The target is antihemorrhagic factor cHLP-A from Gloydius brevicauda, cystatin fetuin-A-type domain: QLGPNMDCNTKGTKDWADIGVRYINEHKLDGYKNALNIIKIFRLLPSDGRSVIVHFKLNLLETKCHVLDPTPVENCAVRQQHNHAVEMDCNVRIIHDIATFEDEVFVKCK

The starting antibody Fv, numbered sequentially along each chain: VH: EVQLVQSGAEVKKPGASVKVSCKASGYTLSFYAYHWVRQAPGQGLEWIGGIRSLFGTKIYRRKFQGRVTMTADTSTSTVYMELSSLRSEDTAVYYCARQEKPSFAYWGQGTLVTVSS VL: DVQVTQSPSSLSASVGDRVTITCRSSQSLLSRNGKYLLSWYLHKPGKAPQLLIYEAKKRASGVPDRFSGSGSGTDFTLTISSLQPEDFATYYCMQFYGPEKTFGQGTKVEIK

Predicted structure:
Amino acid sequence: QLGPNMDCNTKGTKDWADIGVRYINEHKLDGYKNALNIIKIFRLLPSDGRSVIVHFKLNLLETKCHVLDPTPVENCAVRQQHNHAVEMDCNVRIIHDIATFEDEVFVKCK
Amino acid sequence: EVQLVQSGAEVKKPGASVKVSCKASGYTLSFYAYHWVRQAPGQGLEWIGGIRSLFGTKIYRRKFQGRVTMTADTSTSTVYMELSSLRSEDTAVYYCARQEKPSFAYWGQGTLVTVSS
Amino acid sequence: DVQVTQSPSSLSASVGDRVTITCRSSQSLLSRNGKYLLSWYLHKPGKAPQLLIYEAKKRASGVPDRFSGSGSGTDFTLTISSLQPEDFATYYCMQFYGPEKTFGQGTKVEIK
Repeated sequence: QLGPNMDCNTKGTKDWADIGVRYINEHKLDGYKNALNIIKIFRLLPSDGRSVIVHFKLNLLETKCHVLDPTPVENCAVRQQHNHAVEMDCNVRIIHDIATFEDEVFVKCK
Repeated sequence: EVQLVQSGAEVKKPGASVKVSCKASGYTLSFYAYHWVRQAPGQGLEWIGGIRSLFGTKIYRRKFQGRVTMTADTSTSTVYMELSSLRSEDTAVYYCARQEKPSFAYWGQGTLVTVSS
Repeated sequence: DVQVTQSPSSLSASVGDRVTITCRSSQSLLSRNGKYLLSWYLHKPGKAPQLLIYEAKKRASGVPDRFSGSGSGTDFTLTISSLQPEDFATYYCMQFYGPEKTFGQGTKVEIK
């Protein structure tokens, strides 16, 4: 199900992406935190008026901070392997309940 | 280990305003919703409103709409509640709470606001 | 508006007693993901409220096994299986389904 595309560079789009990035890092059991690099696709999906549903793709860069490091990911340096950043792509869907402030996050990364 | 530390007790006259602060530990103020709950003497708990600084969203109980303003300062990890046009019935202990799941898992220590002439 | 009503408003009990407090909402508290958005809190004078039960049935971290929550739809129950000296307090249910959160009026549990 497709909604209209939004500009991937807006402040609002970054706020949604930050929810996704936080979820990804909090649900990693080992390894390094991933920082937001690029928001590739952003769509608002039809919903029931109580929820806001968004779908987007993220390109993420692996950082030098381990997932157990309390340092916020925005303060973590990008990790290099063979003079290249280590990238990861993730599809994210967020269902935000307007009444409860709750987000339900679904993530699939390659 | 989430800690919420509130500002100290206040004494105000009717018609004045009060601004209570709630400092949250940690770096993720914007992702969580924060709520204000009060208890007047001899009364039960009363929800006032909530704020989530991510997206700048706020919901106030209708009873307080027009008299309450909630704000957040992410640089100091502090949320604020300002209540204006104070009346004697606004005398209460005011609590901040951080939402975890749809529930209030973490609470500040409370701030007594006394409104007297 | 979603309203919740607690009963009883107060009760007297002895250490070791089983205590049951009920909470009824004006409408179903079932969320789209199958959870009932009802929580229970303990409150003592001079202290902040403490979360006991969330999503109607789940015990919060650090809450003793003697506290349990049950119910569905509009009818919910907090049970304390064997009352301890530290459990004399006022208990509140709260609905989180509507945009305006509402507490029940409270149940004061007093020593007999």

No binder here has been made or tested; all structures and binding effects are predictions.

Does the heavy-chain L54I+F55L+K101N mutant retain, exceed or fall short of the starting design's binding? It is predicted to exceed it, and becomes the running best. Heavy-chain I54 still rests on target D15 and I19, while the smaller heavy-chain L55 keeps target W16 and I19 and trades D15 for H96. Leucine may fit better between helix and strand, though no mutation is isolated.

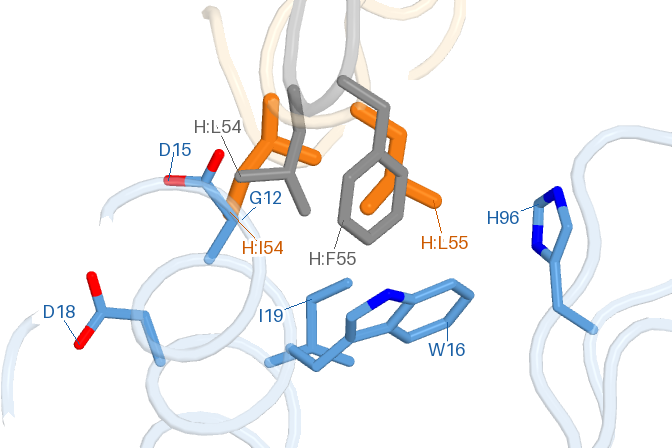
Heavy-chain F55L+L54I, with old side chains in gray and new in orange, beside target D15, W16, I19 and H96 in blue. In every panel, a dashed line is a polar contact in that particular model; only those that persist from model to model count as bonds in the text.

Does heavy-chain Y27W+F31Q+A33W with light-chain F96L favour or disfavour binding? It strongly disfavours predicted binding. No reliable complex emerges, so there are no new contacts to interpret. Heavy-chain F31 normally covers target D18, I19 and R22, and heavy-chain A33 sits against target F101, where tryptophan may lack room.

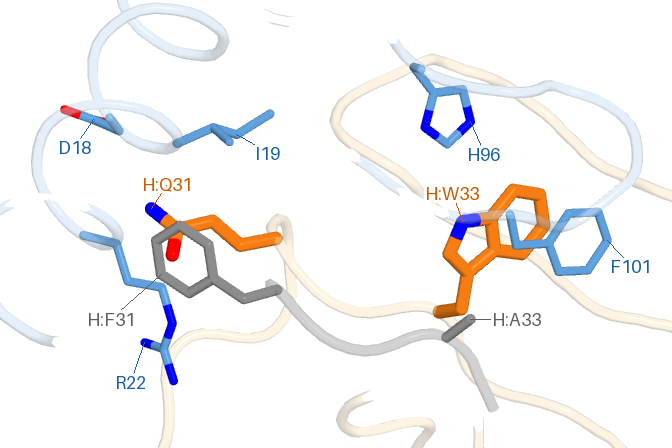
Heavy-chain F31Q+A33W with target D18, I19, R22 and F101.

Would you keep or drop heavy-chain F31H+I54T with light-chain Y97V? Drop it; predicted binding suffers. Heavy-chain H31 hydrogen-bonds to target R22 but gives up D18 and I19. Light-chain V97 keeps its backbone bond to target R50 without the tyrosine's packing. Lost aromatic surface is a plausible cost.

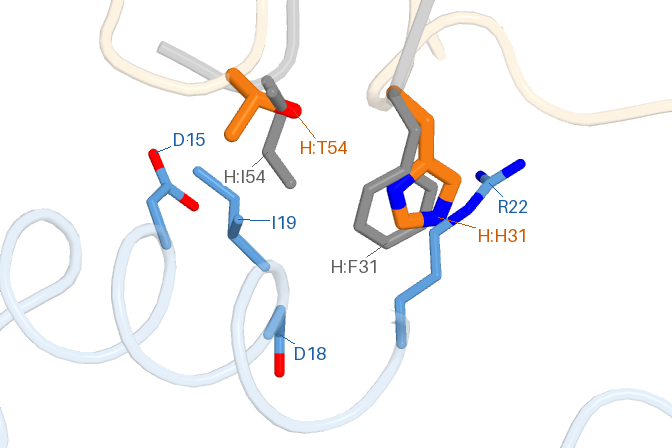
Heavy-chain F31H+I54T with target D15, D18, I19 and R22.

Does heavy-chain N101H+P102H with light-chain R32E+F96H enhance binding? No, it probably reduces modelled binding. The histidines add hydrogen bonds to target T100 and E102. However, reversing the charge of light-chain R32 removes its contact with target I95 and salt bridge to E104, and puts an acid near target D48, which may outweigh those gains.

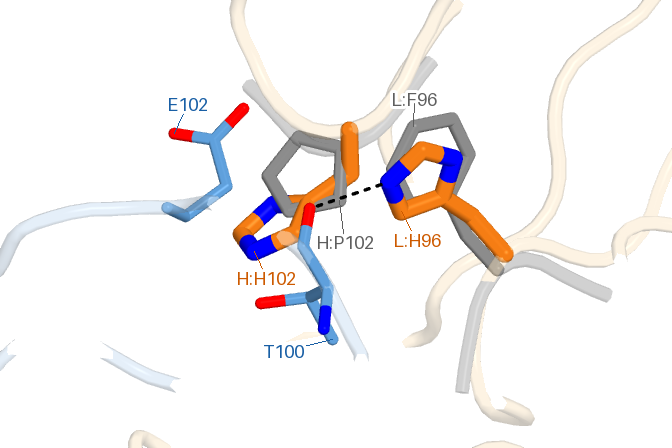
Heavy-chain P102H and light-chain F96H with target T100 and E102.

What would heavy-chain L55W with light-chain R32M+L37Y do to target engagement? Much weaker engagement is predicted. Heavy-chain W55 leaves target I19 and H96 for F42, L44 and V54, and light-chain M32 finds no lasting partner. Although light-chain Y37 bonds to target E102, the bulky tryptophan may unsettle the fit along the helix.

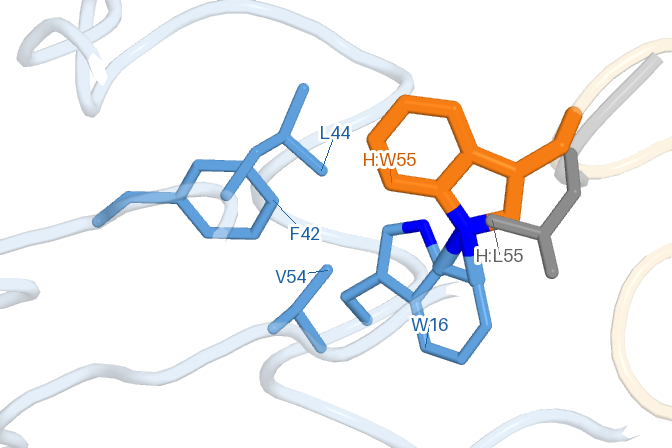
Heavy-chain L55W with target W16, F42, L44 and V54, the old binder overlaid on the new pose.

Does heavy-chain T28D+P102A with light-chain F96G retain, exceed or fall short of the running best's binding? It slightly exceeds it in the prediction, and is carried forward. Heavy-chain D28 gains a salt bridge to target R22. Heavy-chain A102, which has the amide hydrogen that proline lacks, makes a backbone bond to target E102. These may offset the light chain's reduced packing against target T100.

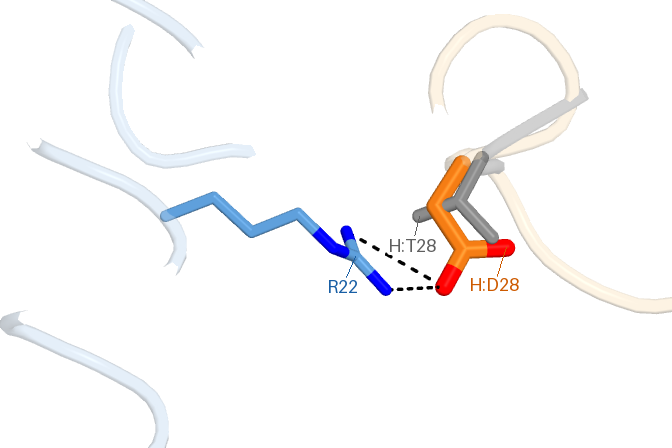
Heavy-chain T28D with target R22.

Does heavy-chain F31N+L55W with light-chain R32F+L37N favour or disfavour binding? It disfavours computed binding, and the pose moves. Heavy-chain N31 keeps only target I19 of the phenylalanine's partners, while heavy-chain W55 turns from the helix to target L44, V52 and I98. The hold on the helix again appears to suffer.

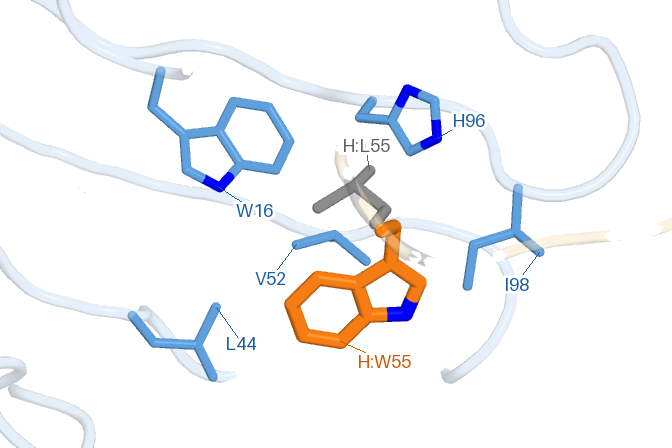
Heavy-chain L55W with target L44, V52 and I98, the old binder overlaid on the new pose.

Would you keep or drop heavy-chain T57P with light-chain R32M+G96Q+K101N? Drop it; predicted binding suffers greatly. Light-chain N101 loses the lysine's bond to the backbone of target A99, perhaps for lack of reach, and light-chain M32 lets go of target I95. Proline might also distort CDR-H2, which loses some packing against target I19 and H96.

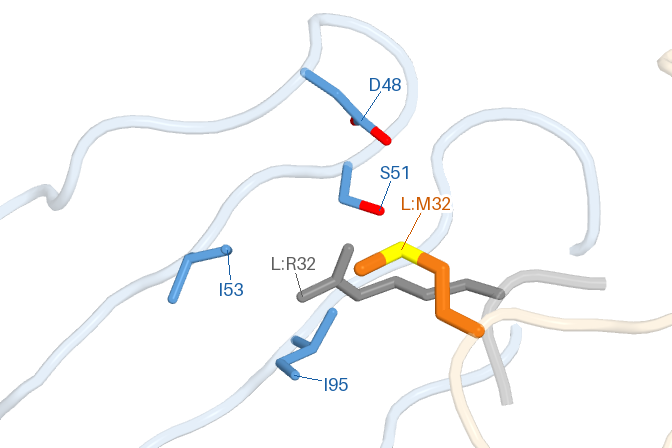
Light-chain R32M with target D48, S51 and I95.

Does heavy-chain D28N+Q99S with light-chain P99A enhance binding? No, it is expected to reduce it. Neutral heavy-chain N28 bonds to target D15 but forfeits the R22 salt bridge. Heavy-chain S99 seems too short for the glutamine's hydrogen bonds to target T100 and E102. Light-chain A99 still meets target A99.

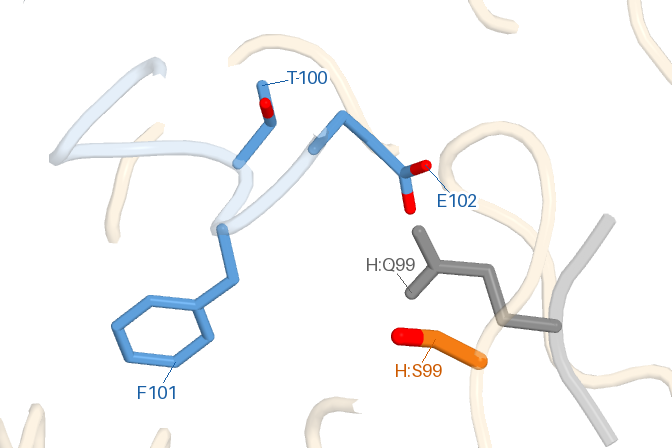
Heavy-chain Q99S with target T100, F101 and E102.

What follows for engagement from heavy-chain I54R+L55N+E100H with light-chain G96S? Little change is predicted, and the running best stays. Heavy-chain R54 forms salt bridges with target D15 and D18, and heavy-chain N55 bonds to target H96. The gains may be cancelled because the new arginine approaches positive target K14 and heavy-chain R52 releases target F101.

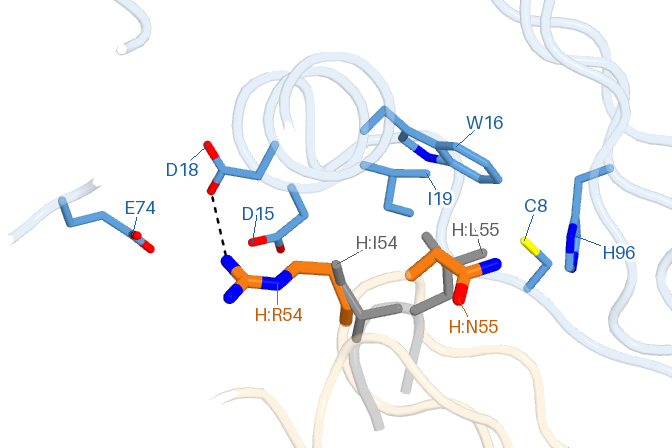
Heavy-chain L55N+I54R with target D15, W16, D18, I19 and H96.

Does heavy-chain A102K with light-chain R32N+G98F match, exceed or fall short of the running best? Its predicted binding falls short. Heavy-chain K102 keeps the backbone bond to target E102 but gains no salt bridge, and light-chain F98 only grazes target A99. Light-chain N32 loses target I95, a possible cause.

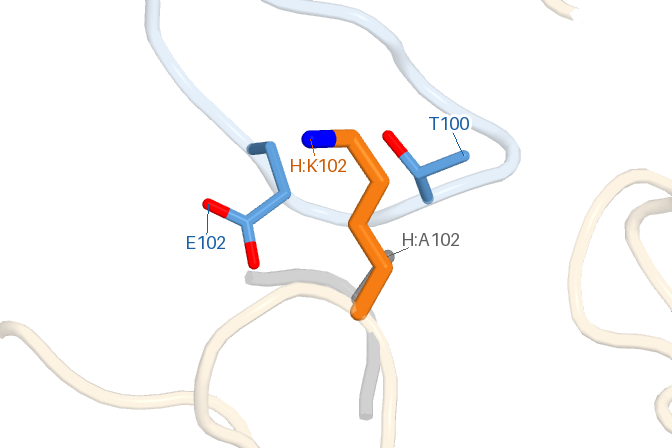
Heavy-chain A102K with target T100 and E102.

Is binding favoured or disfavoured in the heavy-chain A33Y+I59M+N101H mutant? It is predicted to be disfavoured. Heavy-chain Y33 and M59 both still lie against target F101, but heavy-chain R52 loses its packing and hydrogen bond there. The much larger tyrosine may crowd the arginine out.

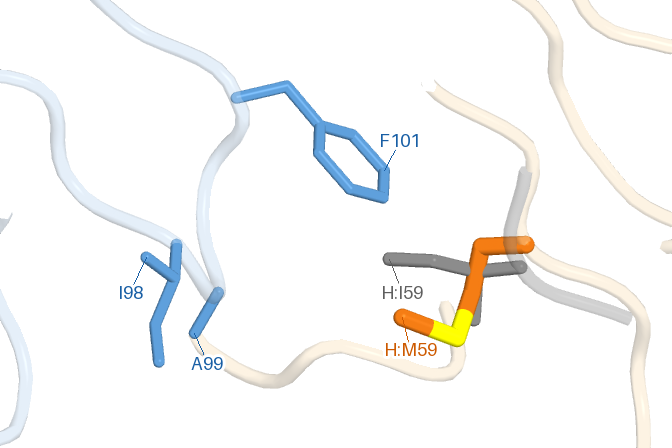
Heavy-chain I59M with target I98, A99 and F101.

Would you keep or drop heavy-chain D28T+A102S with light-chain Y97W+P99A? Drop it; modelled binding suffers. Heavy-chain S102 adds a hydrogen bond to target E102, but heavy-chain T28 loses the salt bridge to target R22, and light-chain W97 no longer packs against target R50. The pose also shifts, making blame hard to assign.

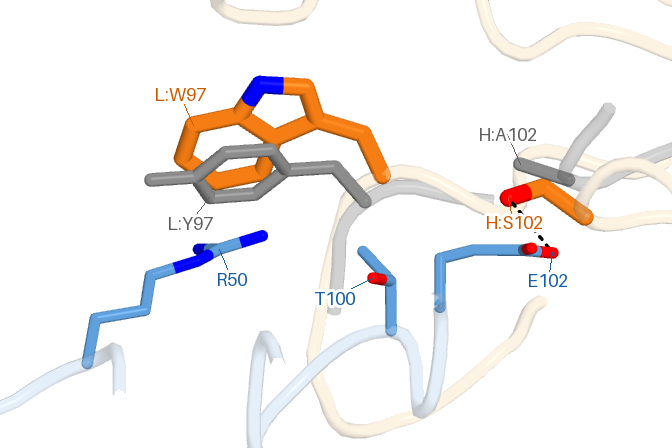
Heavy-chain A102S and light-chain Y97W with target R50, T100 and E102.

Does heavy-chain D28S+T57E with light-chain P99G enhance binding? No, it reduces predicted binding. Heavy-chain E57 reaches target H96 and F101, yet heavy-chain S28 loses target R22, and heavy-chain F31 and I54 slip off target I19. Leaving that arginine without an acidic partner again looks costly.

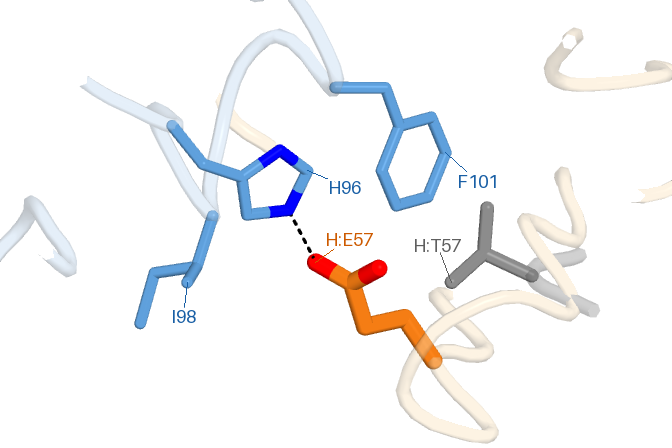
Heavy-chain T57E with target H96, I98 and F101.

How would heavy-chain Q99Y with light-chain R32L+N33Y+G98L affect engagement? Far weaker engagement is expected. This mutant cannot be placed reliably on the target, so the cause is uncertain. Tyrosine may not fit where heavy-chain Q99 bonds to target T100 and E102, and light-chain R32 is also gone.

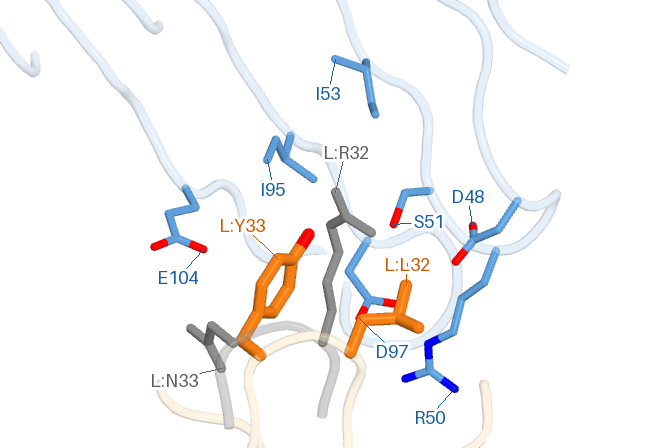
Light-chain R32L+N33Y with target D48, I95 and E104.

Does heavy-chain S30R+Y32E+T57G with light-chain E100V retain, exceed or fall short of the running best's binding? It is predicted to exceed it slightly, and takes its place. Heavy-chain R30 forms a salt bridge with target D18, despite nearby target K14. Heavy-chain E32 takes over the bridge to target R22 from heavy-chain D28. Matching both helix charges may explain the gain, since the other mutations make little or no contact.

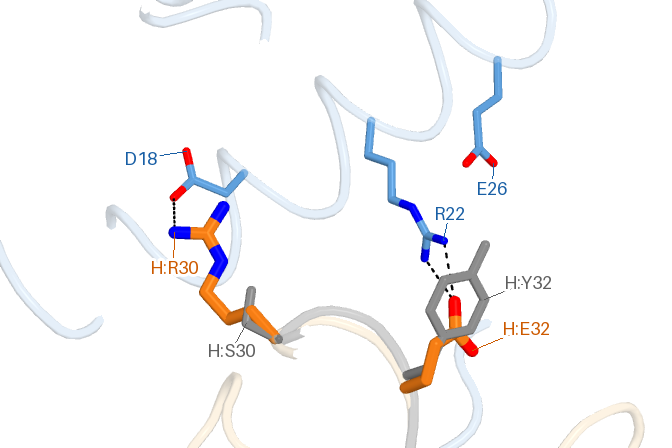
Heavy-chain Y32E+S30R with target D18, R22 and E26.

Does heavy-chain E32D+G57E+K58I+Q99T favour or disfavour binding? It does neither in the prediction, so the running best stands. Heavy-chain D32 preserves the bridge to target R22. Heavy-chain T99 loses the glutamine's hydrogen bonds, perhaps balanced by heavy-chain E57 bonding to target H96 and resting against F101.

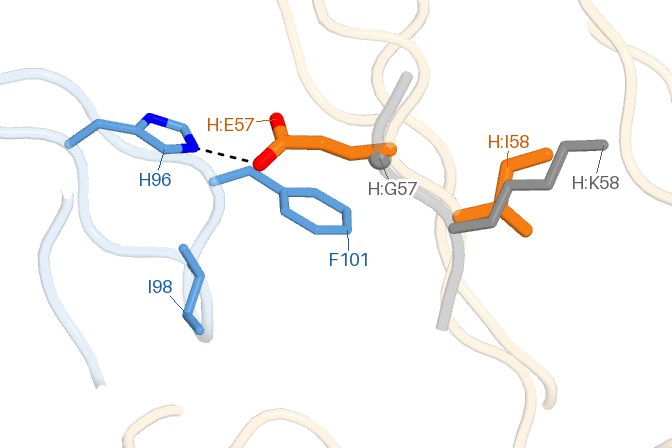
Heavy-chain G57E+K58I with target H96, I98 and F101.

Would you keep or drop heavy-chain E32Y+R52K with light-chain P99G? Either way; predicted binding hardly shifts, and the running best stays. Heavy-chain K52 reproduces the arginine's contacts with target F101 and D103, while heavy-chain Y32 holds target R22 through packing and a hydrogen bond. Reduced light-chain contact with target A99 seems tolerable here.

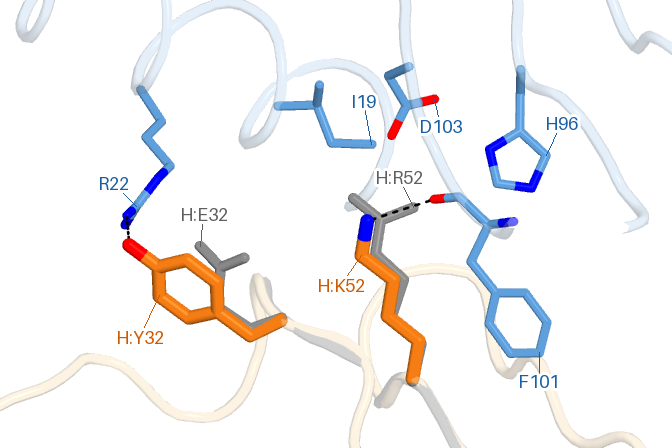
Heavy-chain R52K+E32Y with target R22, F101 and D103.

The overall best carries heavy-chain T28D+S30R+Y32E+L54I+F55L+T57G+K101N+P102A and light-chain F96G+E100V, and is predicted to bind far better than the start: VH: EVQLVQSGAEVKKPGASVKVSCKASGYDLRFEAYHWVRQAPGQGLEWIGGIRSILGGKIYRRKFQGRVTMTADTSTSTVYMELSSLRSEDTAVYYCARQENASFAYWGQGTLVTVSS VL: DVQVTQSPSSLSASVGDRVTITCRSSQSLLSRNGKYLLSWYLHKPGKAPQLLIYEAKKRASGVPDRFSGSGSGTDFTLTISSLQPEDFATYYCMQGYGPVKTFGQGTKVEIK

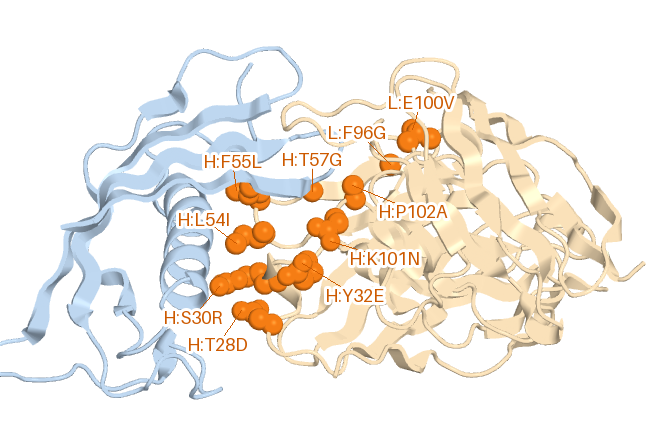
The final complex, with the target pale blue, the binder pale orange and the mutated side chains as orange spheres.

Along the target helix, the predictions favour hydrophobic packing flanked by complementary charges. Heavy-chain F31, I54 and L55 gather around target I19, although a polar pair at 54 and 55 can break even. Heavy-chain R30 meets target D18, and an acid at heavy-chain 28 or 32 meets target R22.

Around target A99 to D103, they favour a small side chain at heavy-chain 33, a hydrophobic one at 59, a positive one at 52, and backbone hydrogen bonding from heavy-chain 101 and 102. Heavy-chain Q99 and light-chain K101 supply long polar side chains that reach the target backbone, while light-chain R32 and Y97 cover target I95 and R50.

Because the mutations come in groups, the warnings are inferences. The predictions argue against large aromatics at heavy-chain 33 or 99, tryptophan at heavy-chain 55, leaving target R22 without an acid, and replacing heavy-chain F31, light-chain R32 or light-chain Y97.